Fitting a helical minibinder to an archaeal MoaD/ThiS protein

The surface this binder covers is a patch of strands and loops, with a largely nonpolar centre and arginines around the rim. It belongs to a MoaD/ThiS family protein from a Candidatus Bathyarchaeota archaeon, and the sequence may be one domain of that protein.

Target: MEIKVRYFTTLRELAQCVEEEFKLEDDICLEDLIEIIVSKYGDEARRYLYTDENQRIIDPSVRFLINGKDSKVIQGLKTKLKDGDTIAIIPPIGGG

Starting binder, 82 residues: SRRRRRRRRRFRRRRRRIRAEFEELKQLLLENYRNQMKQAGGGEEREEIKKEFLQMLQKLKKFFQRALREVEEEEEEEEEEQ

Predicted starting complex, target first:
Amino acid sequence: MEIKVRYFTTLRELAQCVEEEFKLEDDICLEDLIEIIVSKYGDEARRYLYTDENQRIIDPSVRFLINGKDSKVIQGLKTKLKDGDTIAIIPPIGGG
Amino acid sequence: SRRRRRRRRRFRRRRRRIRAEFEELKQLLLENYRNQMKQAGGGEEREEIKKEFLQMLQKLKKFFQRALREVEEEEEEEEEEQ
Repeated sequence: MEIKVRYFTTLRELAQCVEEEFKLEDDICLEDLIEIIVSKYGDEARRYLYTDENQRIIDPSVRFLINGKDSKVIQGLKTKLKDGDTIAIIPPIGGG
Repeated sequence: SRRRRRRRRRFRRRRRRIRAEFEELKQLLLENYRNQMKQAGGGEEREEIKKEFLQMLQKLKKFFQRALREVEEEEEEEEEEQ
């Protein structure tokens, strides 16, 4: 399946692009996509998207919009992705 | 001087990019808000959607104001280091 990802702030600088297309296997959830992105762009992307200590728990202050809908009103990080989905990664906003 | 003008141009571009990015994110939040309002059943749900939207918008504004201030501070530091 093909997924579009829109980057903002630090991720846009790390990826050197505003938007990127990914060809993924079927049956991939949002959590899997985030790990793929972090694996591609390295430790700085991981520090940006994951909590500080373990860097294995995605930071709950980062928001992911799937086709304009906040993933938390679907199934959160376990939301299954579909062919043609667009994911916007909204940076951690505010103090925490 | 030529060096000073290049530095000013560099920082002006950074601020312009930050402002454009803020507008992009604001439009995404508006789109999400409109989508949630279309699907909302009653007044209580609508009020909660409005509260969440306004809170996110306020946080987004603060984030970009901070980003612009950091660019301003970096520019001032480079001017002092000539």

At the start, the binder's first helix lies against the target's Phe8, Thr9, Ile90 and Pro91, while its Glu24 forms salt bridges with the target's Arg6 and Arg12. The second helix meets the target's Arg63, Ile93 and Thr9. Every structure and every effect on binding described here comes from computation, with no experiment behind it. Each variant carries one or more swaps in the binder and is compared with the working design, the best one so far.

1. Q: Is the binder predicted to attach better after L25I? A: Yes, it attaches better in the model. Binder Leu25, in the first helix, rests on the target's Phe8, Ile90 and Pro91, and isoleucine keeps these partners, so the contacts alone do not explain the gain. Isoleucine is the same size but branches nearer the backbone, which may fit this nonpolar patch more snugly. L25I enters the working design.

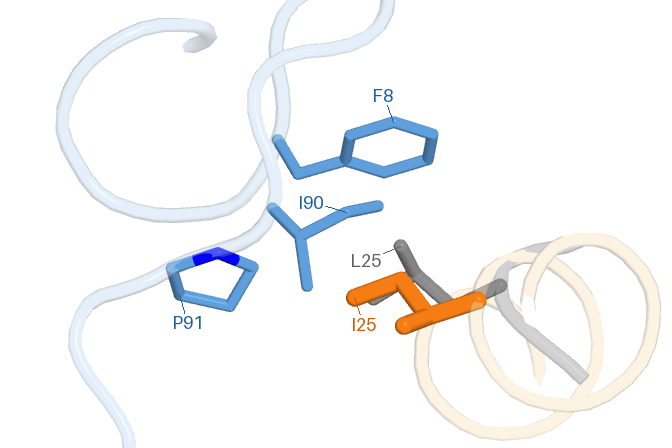
L25I beside the target's Phe8, Ile90 and Pro91, with the old side chain gray, the new one orange and target residues blue. Each close-up shows one of several predicted models, with close polar atoms joined by dashes; a bond that most other predictions lack is treated as absent in the text.

2. Q: Is E21S/I25V expected to be a worse binder than the working design? A: Yes, it is expected to bind worse, and no reliable pose emerges. Binder Glu21, in the first helix, lies against the target's Phe8, Thr9 and Arg12 and hydrogen-bonds to the Thr9 backbone. Serine is probably too short to do that, while valine takes a carbon away from the nonpolar patch. Either swap could be responsible, and neither is kept.

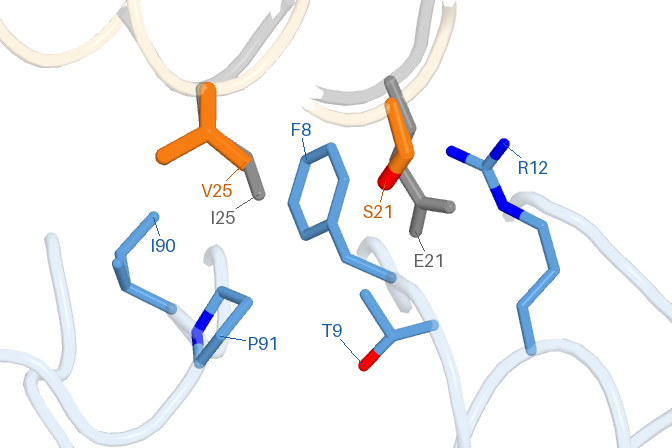
E21S/I25V with the target's Phe8, Thr9, Arg12, Ile90 and Pro91.

3. Q: Does N32A/K59D cost anything in predicted binding? A: No, it gains. Binder Asn32, in the first helix, gives up a hydrogen bond to the target's Asp70 backbone, and alanine rests on the target's Leu65 instead. In the second helix, Lys59 lies on the target's Ile93, whereas aspartate meets Gly94. Binder Gln36 also picks up the target's Val73, while binder Met56 leaves Ile93. A less positive binder may suit the nearby arginines, but the credit cannot be divided. Both swaps are carried forward.

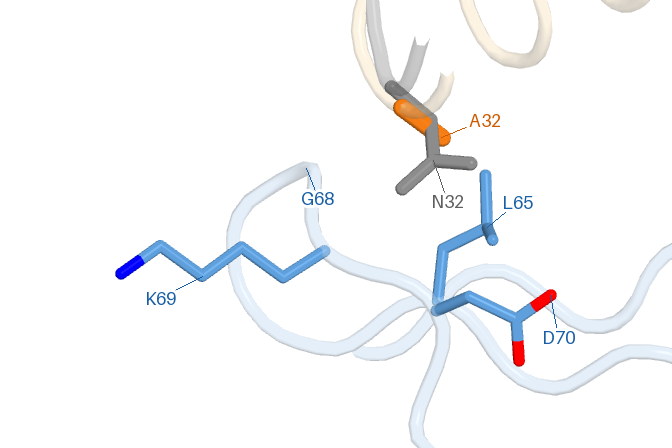
N32A near the target's Leu65, Gly68, Lys69 and Asp70.

4. Q: Is predicted binding preserved in the E31R/A32G/F63H variant? A: No, it is greatly reduced, and the pose shifts. Binder Glu31 touches the target's Gly68, but arginine finds no lasting partner. Glycine at 32 loses the target's Leu65, only grazes Asn67 and Gly68, and may loosen the helix. In the second helix, binder Phe63 covers the target's Thr9 and Ile93; histidine trades Thr9 for Pro91 and a hydrogen bond to the Pro92 backbone. Binder Ile25 and Asn35 lose contacts too, and new ones elsewhere evidently do not compensate. No single swap can be blamed, and all are dropped.

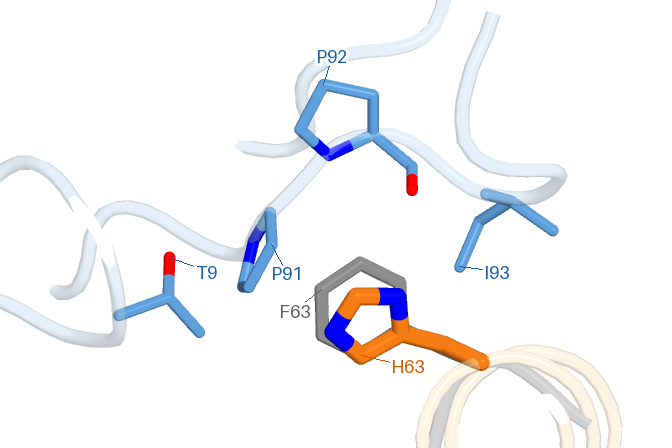
F63H with the target's Thr9, Pro91, Pro92 and Ile93, the old binder laid onto the new pose.

5. Q: Does F63I help or harm predicted binding? A: It harms it. Binder Phe63 spans the target's Thr9 and Ile93, whereas isoleucine reaches only Ile93, which binder Asp59 now touches as well. Both side chains are hydrophobic, so the likely lesson concerns shape: a broad ring bridges two target loops that a shorter, branched chain cannot. Phenylalanine stays.

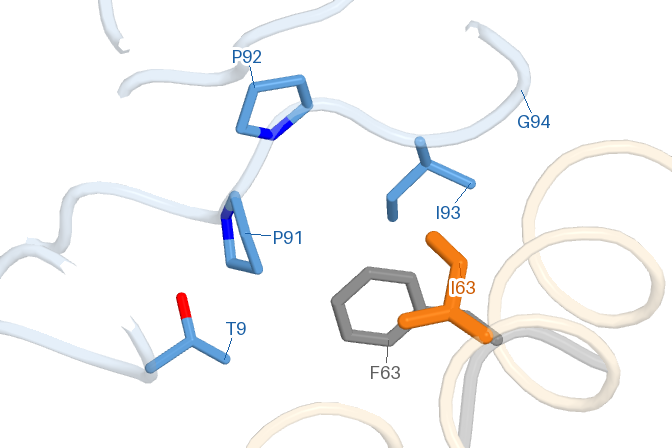
F63I among the target's Thr9, Pro91, Pro92, Ile93 and Gly94.

6. Q: Would the binder be expected to bind better or worse after E21R/F63N? A: Much worse, apparently, with no trustworthy placement on the target. Arginine at 21 would bring a positive charge beside the target's Arg12, where glutamate offers a negative one. Asparagine at 63 replaces the ring over the target's Thr9 and Ile93 with a small polar group. Both are plausible causes, and both are discarded.

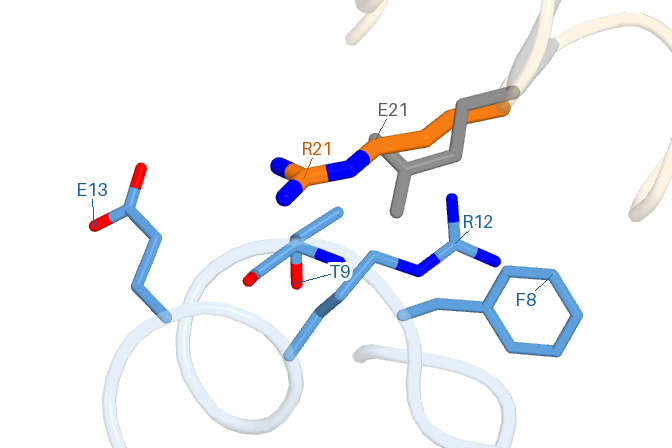
E21R near the target's Phe8, Thr9, Arg12 and Glu13, the variant laid onto the earlier design's pose.

7. Q: Does the modelled binder attach better after M56N? A: No, it attaches far less well and has no dependable pose. Binder Met56, in the second helix, lies against the target's Arg63. An arginine has a hydrocarbon stem as well as a charged tip, and a nonpolar neighbour can settle along it. Asparagine is shorter, polar and less comfortable in a helix, which may explain why this swap alone is so costly. Methionine remains.

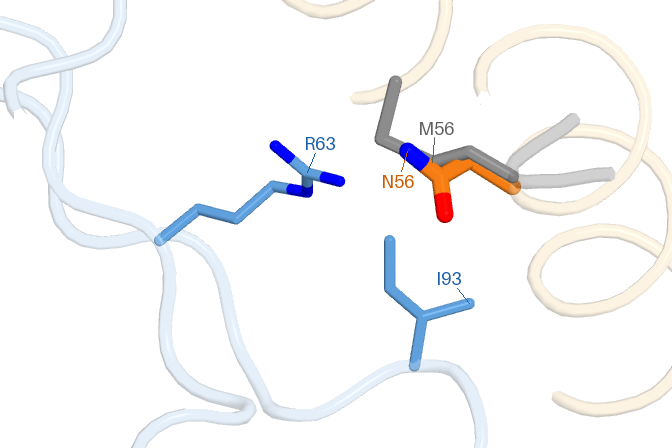
M56N beside the target's Arg63 and Ile93.

8. Q: Is E21K/E52S predicted to be a worse binder than the working design? A: Yes, far worse by prediction, with no clear docking position. Lysine at 21 cannot accept the hydrogen bond that glutamate makes with the target's Thr9 backbone, and it may repel the target's Arg12. Binder Glu52, in the second helix, has no steady partner in this working design. That casts suspicion on position 21 without clearing the serine. Neither swap is retained.

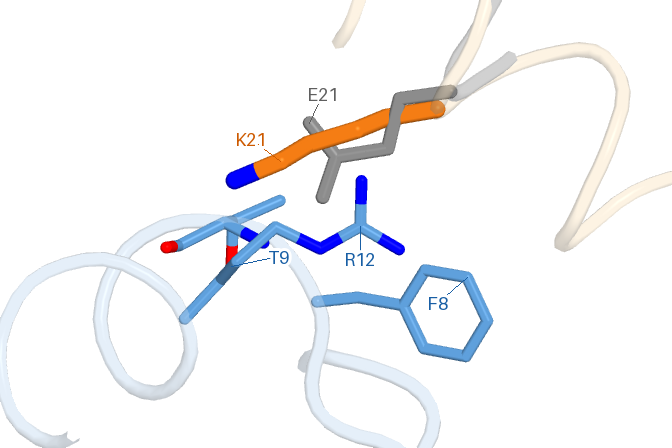
E21K with the target's Phe8, Thr9 and Arg12, the variant laid onto the earlier design's pose.

9. Q: Does E21Q cost anything in computed binding? A: No real cost; it holds about level. Glutamine keeps the hydrogen bond to the target's Thr9 backbone and the contact with Arg12, although it no longer packs against Phe8 or Thr9. This suggests that binder position 21 needs reach and a hydrogen-bonding tip more than a negative charge. With no clear gain, the working design keeps glutamate.

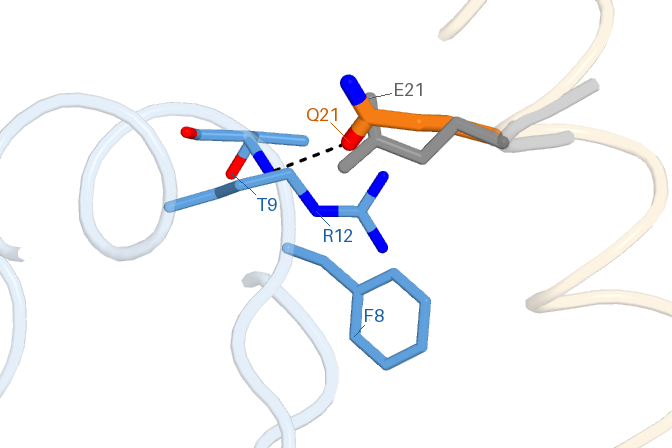
E21Q beside the target's Phe8, Thr9 and Arg12.

10. Q: Is modelled binding preserved in the I25V variant? A: No, it is sharply reduced. Valine still meets the target's Phe8 and Ile90 but loses Pro91. Across the interface, binder Phe63 slips off the target's Ile93 as binder Asp59 moves onto it. Valine branches like isoleucine and is one carbon smaller, so filling this patch appears to matter a great deal. Isoleucine stays.

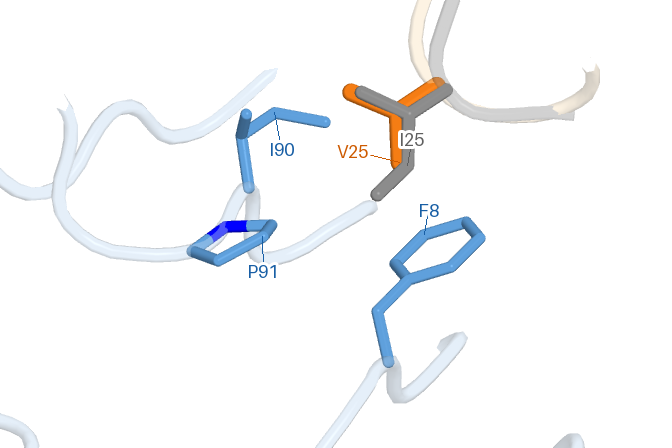
I25V against the target's Phe8, Ile90 and Pro91.

11. Q: Does L28M/E31Q help or harm the binder's expected binding? A: It harms it badly, leaving the pose uncertain. Binder Leu28, in the first helix, sits on the target's Arg6 and Phe8, and binder Glu31 touches the target's Gly68. Both swaps look mild, but methionine trades a compact branch for a flexible chain, and glutamine removes a charge. The contacts do not reveal which matters, and the working design is unchanged.

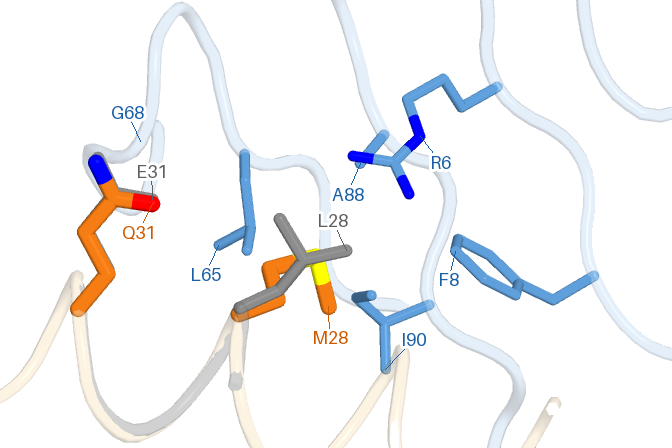
L28M/E31Q near the target's Arg6, Phe8, Leu65, Gly68, Ala88 and Ile90, the variant laid onto the earlier design's pose.

12. Q: Would predicted binding be better or worse after E21Q/A67L? A: Better. Gln21 again holds the target's Thr9 backbone and touches Arg12. Binder Ala67, in the second helix, has no regular target contact, while leucine just brushes Thr9. Binder Asp59 gains the target's Ile93, but binder Ala32 leaves Leu65 and binder Phe63 leaves Thr9. Since E21Q alone changes little on the same design, leucine probably supplies the gain, alone or in concert with glutamine, though so light a touch hardly explains it. Both swaps join the working design.

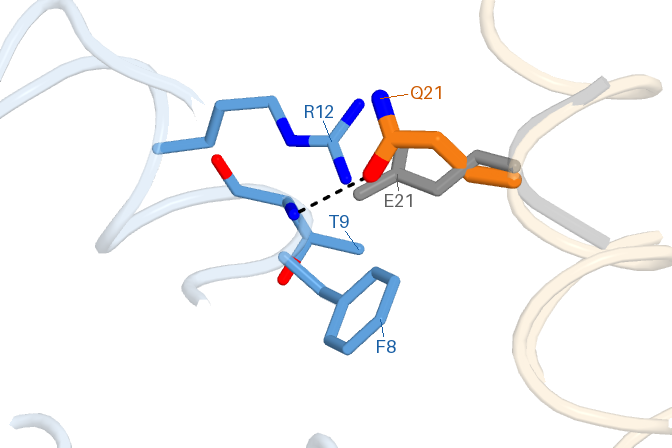
E21Q with the target's Phe8, Thr9 and Arg12.

13. Q: Is the binder expected to attach better after F63Y? A: Yes, it should attach better. In this working design, binder Phe63 lies on the target's Pro91 and Ile93. Tyrosine keeps both and adds Pro92. Aromatic faces pack well against proline rings, and tyrosine retains that face while extending it with a hydroxyl, so fuller coverage of the loop is a reasonable explanation. F63Y is carried forward.

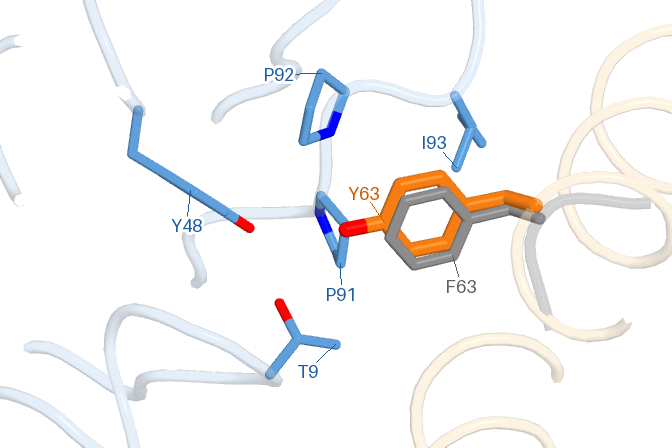
F63Y among the target's Thr9, Tyr48, Pro91, Pro92 and Ile93.

14. Q: Is Q21L/E52I a worse binder than the working design in the prediction? A: Yes, the predicted binding is much worse, and no convincing pose appears. Leucine's side chain cannot make the hydrogen bond that binder Gln21 forms with the target's Thr9 backbone. Binder Glu52 now has a salt bridge with the target's Arg63, which isoleucine cannot supply. Nonpolar groups seem poor substitutes at these polar sites, although their separate effects are unknown. Both swaps are dropped.

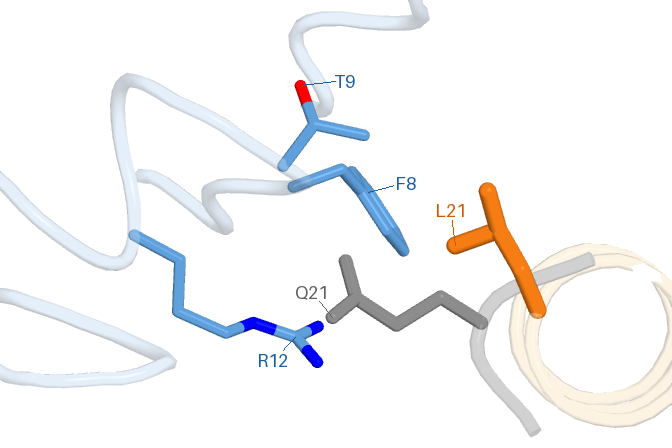
Q21L beside the target's Phe8, Thr9 and Arg12.

15. Q: Does I25N/E52A cost anything in modelled binding? A: Yes, a great deal is lost, along with any reliable pose. Asparagine would put a polar amide where binder Ile25 meets the target's Phe8, Ile90 and Pro91, with little chance of satisfying its hydrogen bonds. Alanine at 52 also removes the salt bridge to the target's Arg63. Either might account for the loss, and neither is kept.

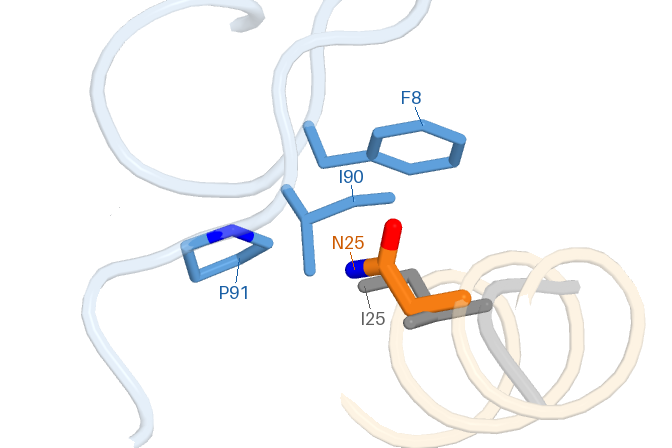
I25N with the target's Phe8, Ile90 and Pro91, the variant laid onto the earlier design's pose.

16. Q: Is computed binding preserved in the Q58K variant? A: Yes, it is essentially preserved. Binder position 58, in the second helix, makes no sustained target contact as either glutamine or lysine. The added charge presumably sits too far from the interface to matter. Glutamine stays.

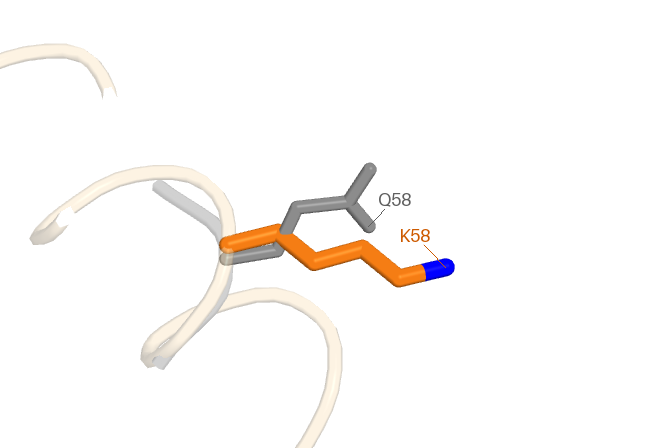
Q58K, with no target residue close enough to be drawn.

17. Q: Does N35W/M56L/K61P help or harm predicted binding? A: It helps. Binder Asn35, in the first helix, hydrogen-bonds to the target's Gly68 backbone and touches Lys69; tryptophan loses the bond but keeps Lys69, whose long side chain suits an aromatic neighbour. Leucine at 56 keeps methionine's contact with the target's Arg63 and adds Ile93. Position 61 has no steady target contact before or after, and proline usually strains a helix, so its role is unclear. Binder Arg14 gains a salt bridge with the target's Glu13, and binder Gln21 packs against Thr9, while binder Ile25 loses Ile90 and binder Tyr63 loses Pro92. The gain belongs to the set, and all three swaps are kept.

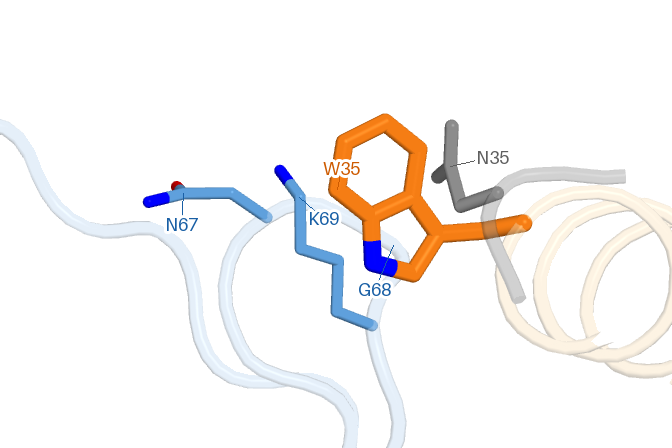
N35W beside the target's Asn67, Gly68 and Lys69.

This variant is the best overall, carrying E21Q/L25I/N32A/N35W/M56L/K59D/K61P/F63Y/A67L. It is predicted to bind far better than the starting design, and its interface is modelled with confidence.

Final binder: SRRRRRRRRRFRRRRRRIRAQFEEIKQLLLEAYRWQMKQAGGGEEREEIKKEFLQLLQDLPKYFQRLLREVEEEEEEEEEEQ

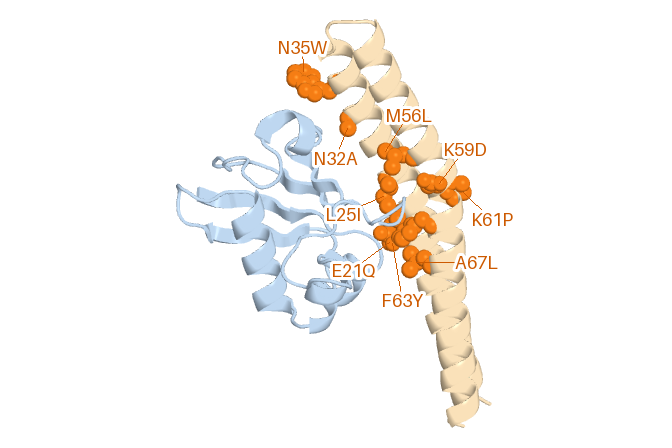
The whole final complex, with the target pale blue, the binder pale orange and side chains that differ from the start as orange spheres.

So what does this target want? On the binder's first helix, the predictions favor nonpolar side chains over the target's Phe8 and Pro91: isoleucine at 25, with leucine retained at 28. At 21 they favor glutamine or glutamate, able to hydrogen-bond to the target's Thr9 backbone. Binder Glu24, never varied, pairs with the target's Arg6 and Arg12, and binder Arg14 and Trp35 reach the target's Glu13 and Lys69.

On the second helix, the predictions favor a large aromatic ring at 63, with tyrosine the best tried; in the final model it lies on the target's Thr9, Pro91 and Ile93 and hydrogen-bonds to Thr9. They also favor methionine or leucine at 56 and keeping glutamate at 52, both against the target's Arg63. Binder Asp59 and Leu60 help cover the target's Ile93, while binder Phe64 and Leu67 close around Thr9.

The clearest things to avoid, each predicted to weaken binding on its own, are valine at 25, asparagine at 56 and isoleucine at 63. Positive, very short or nonpolar side chains at 21, and removal of the acid at 52, also accompany predicted losses, though only ever alongside other swaps.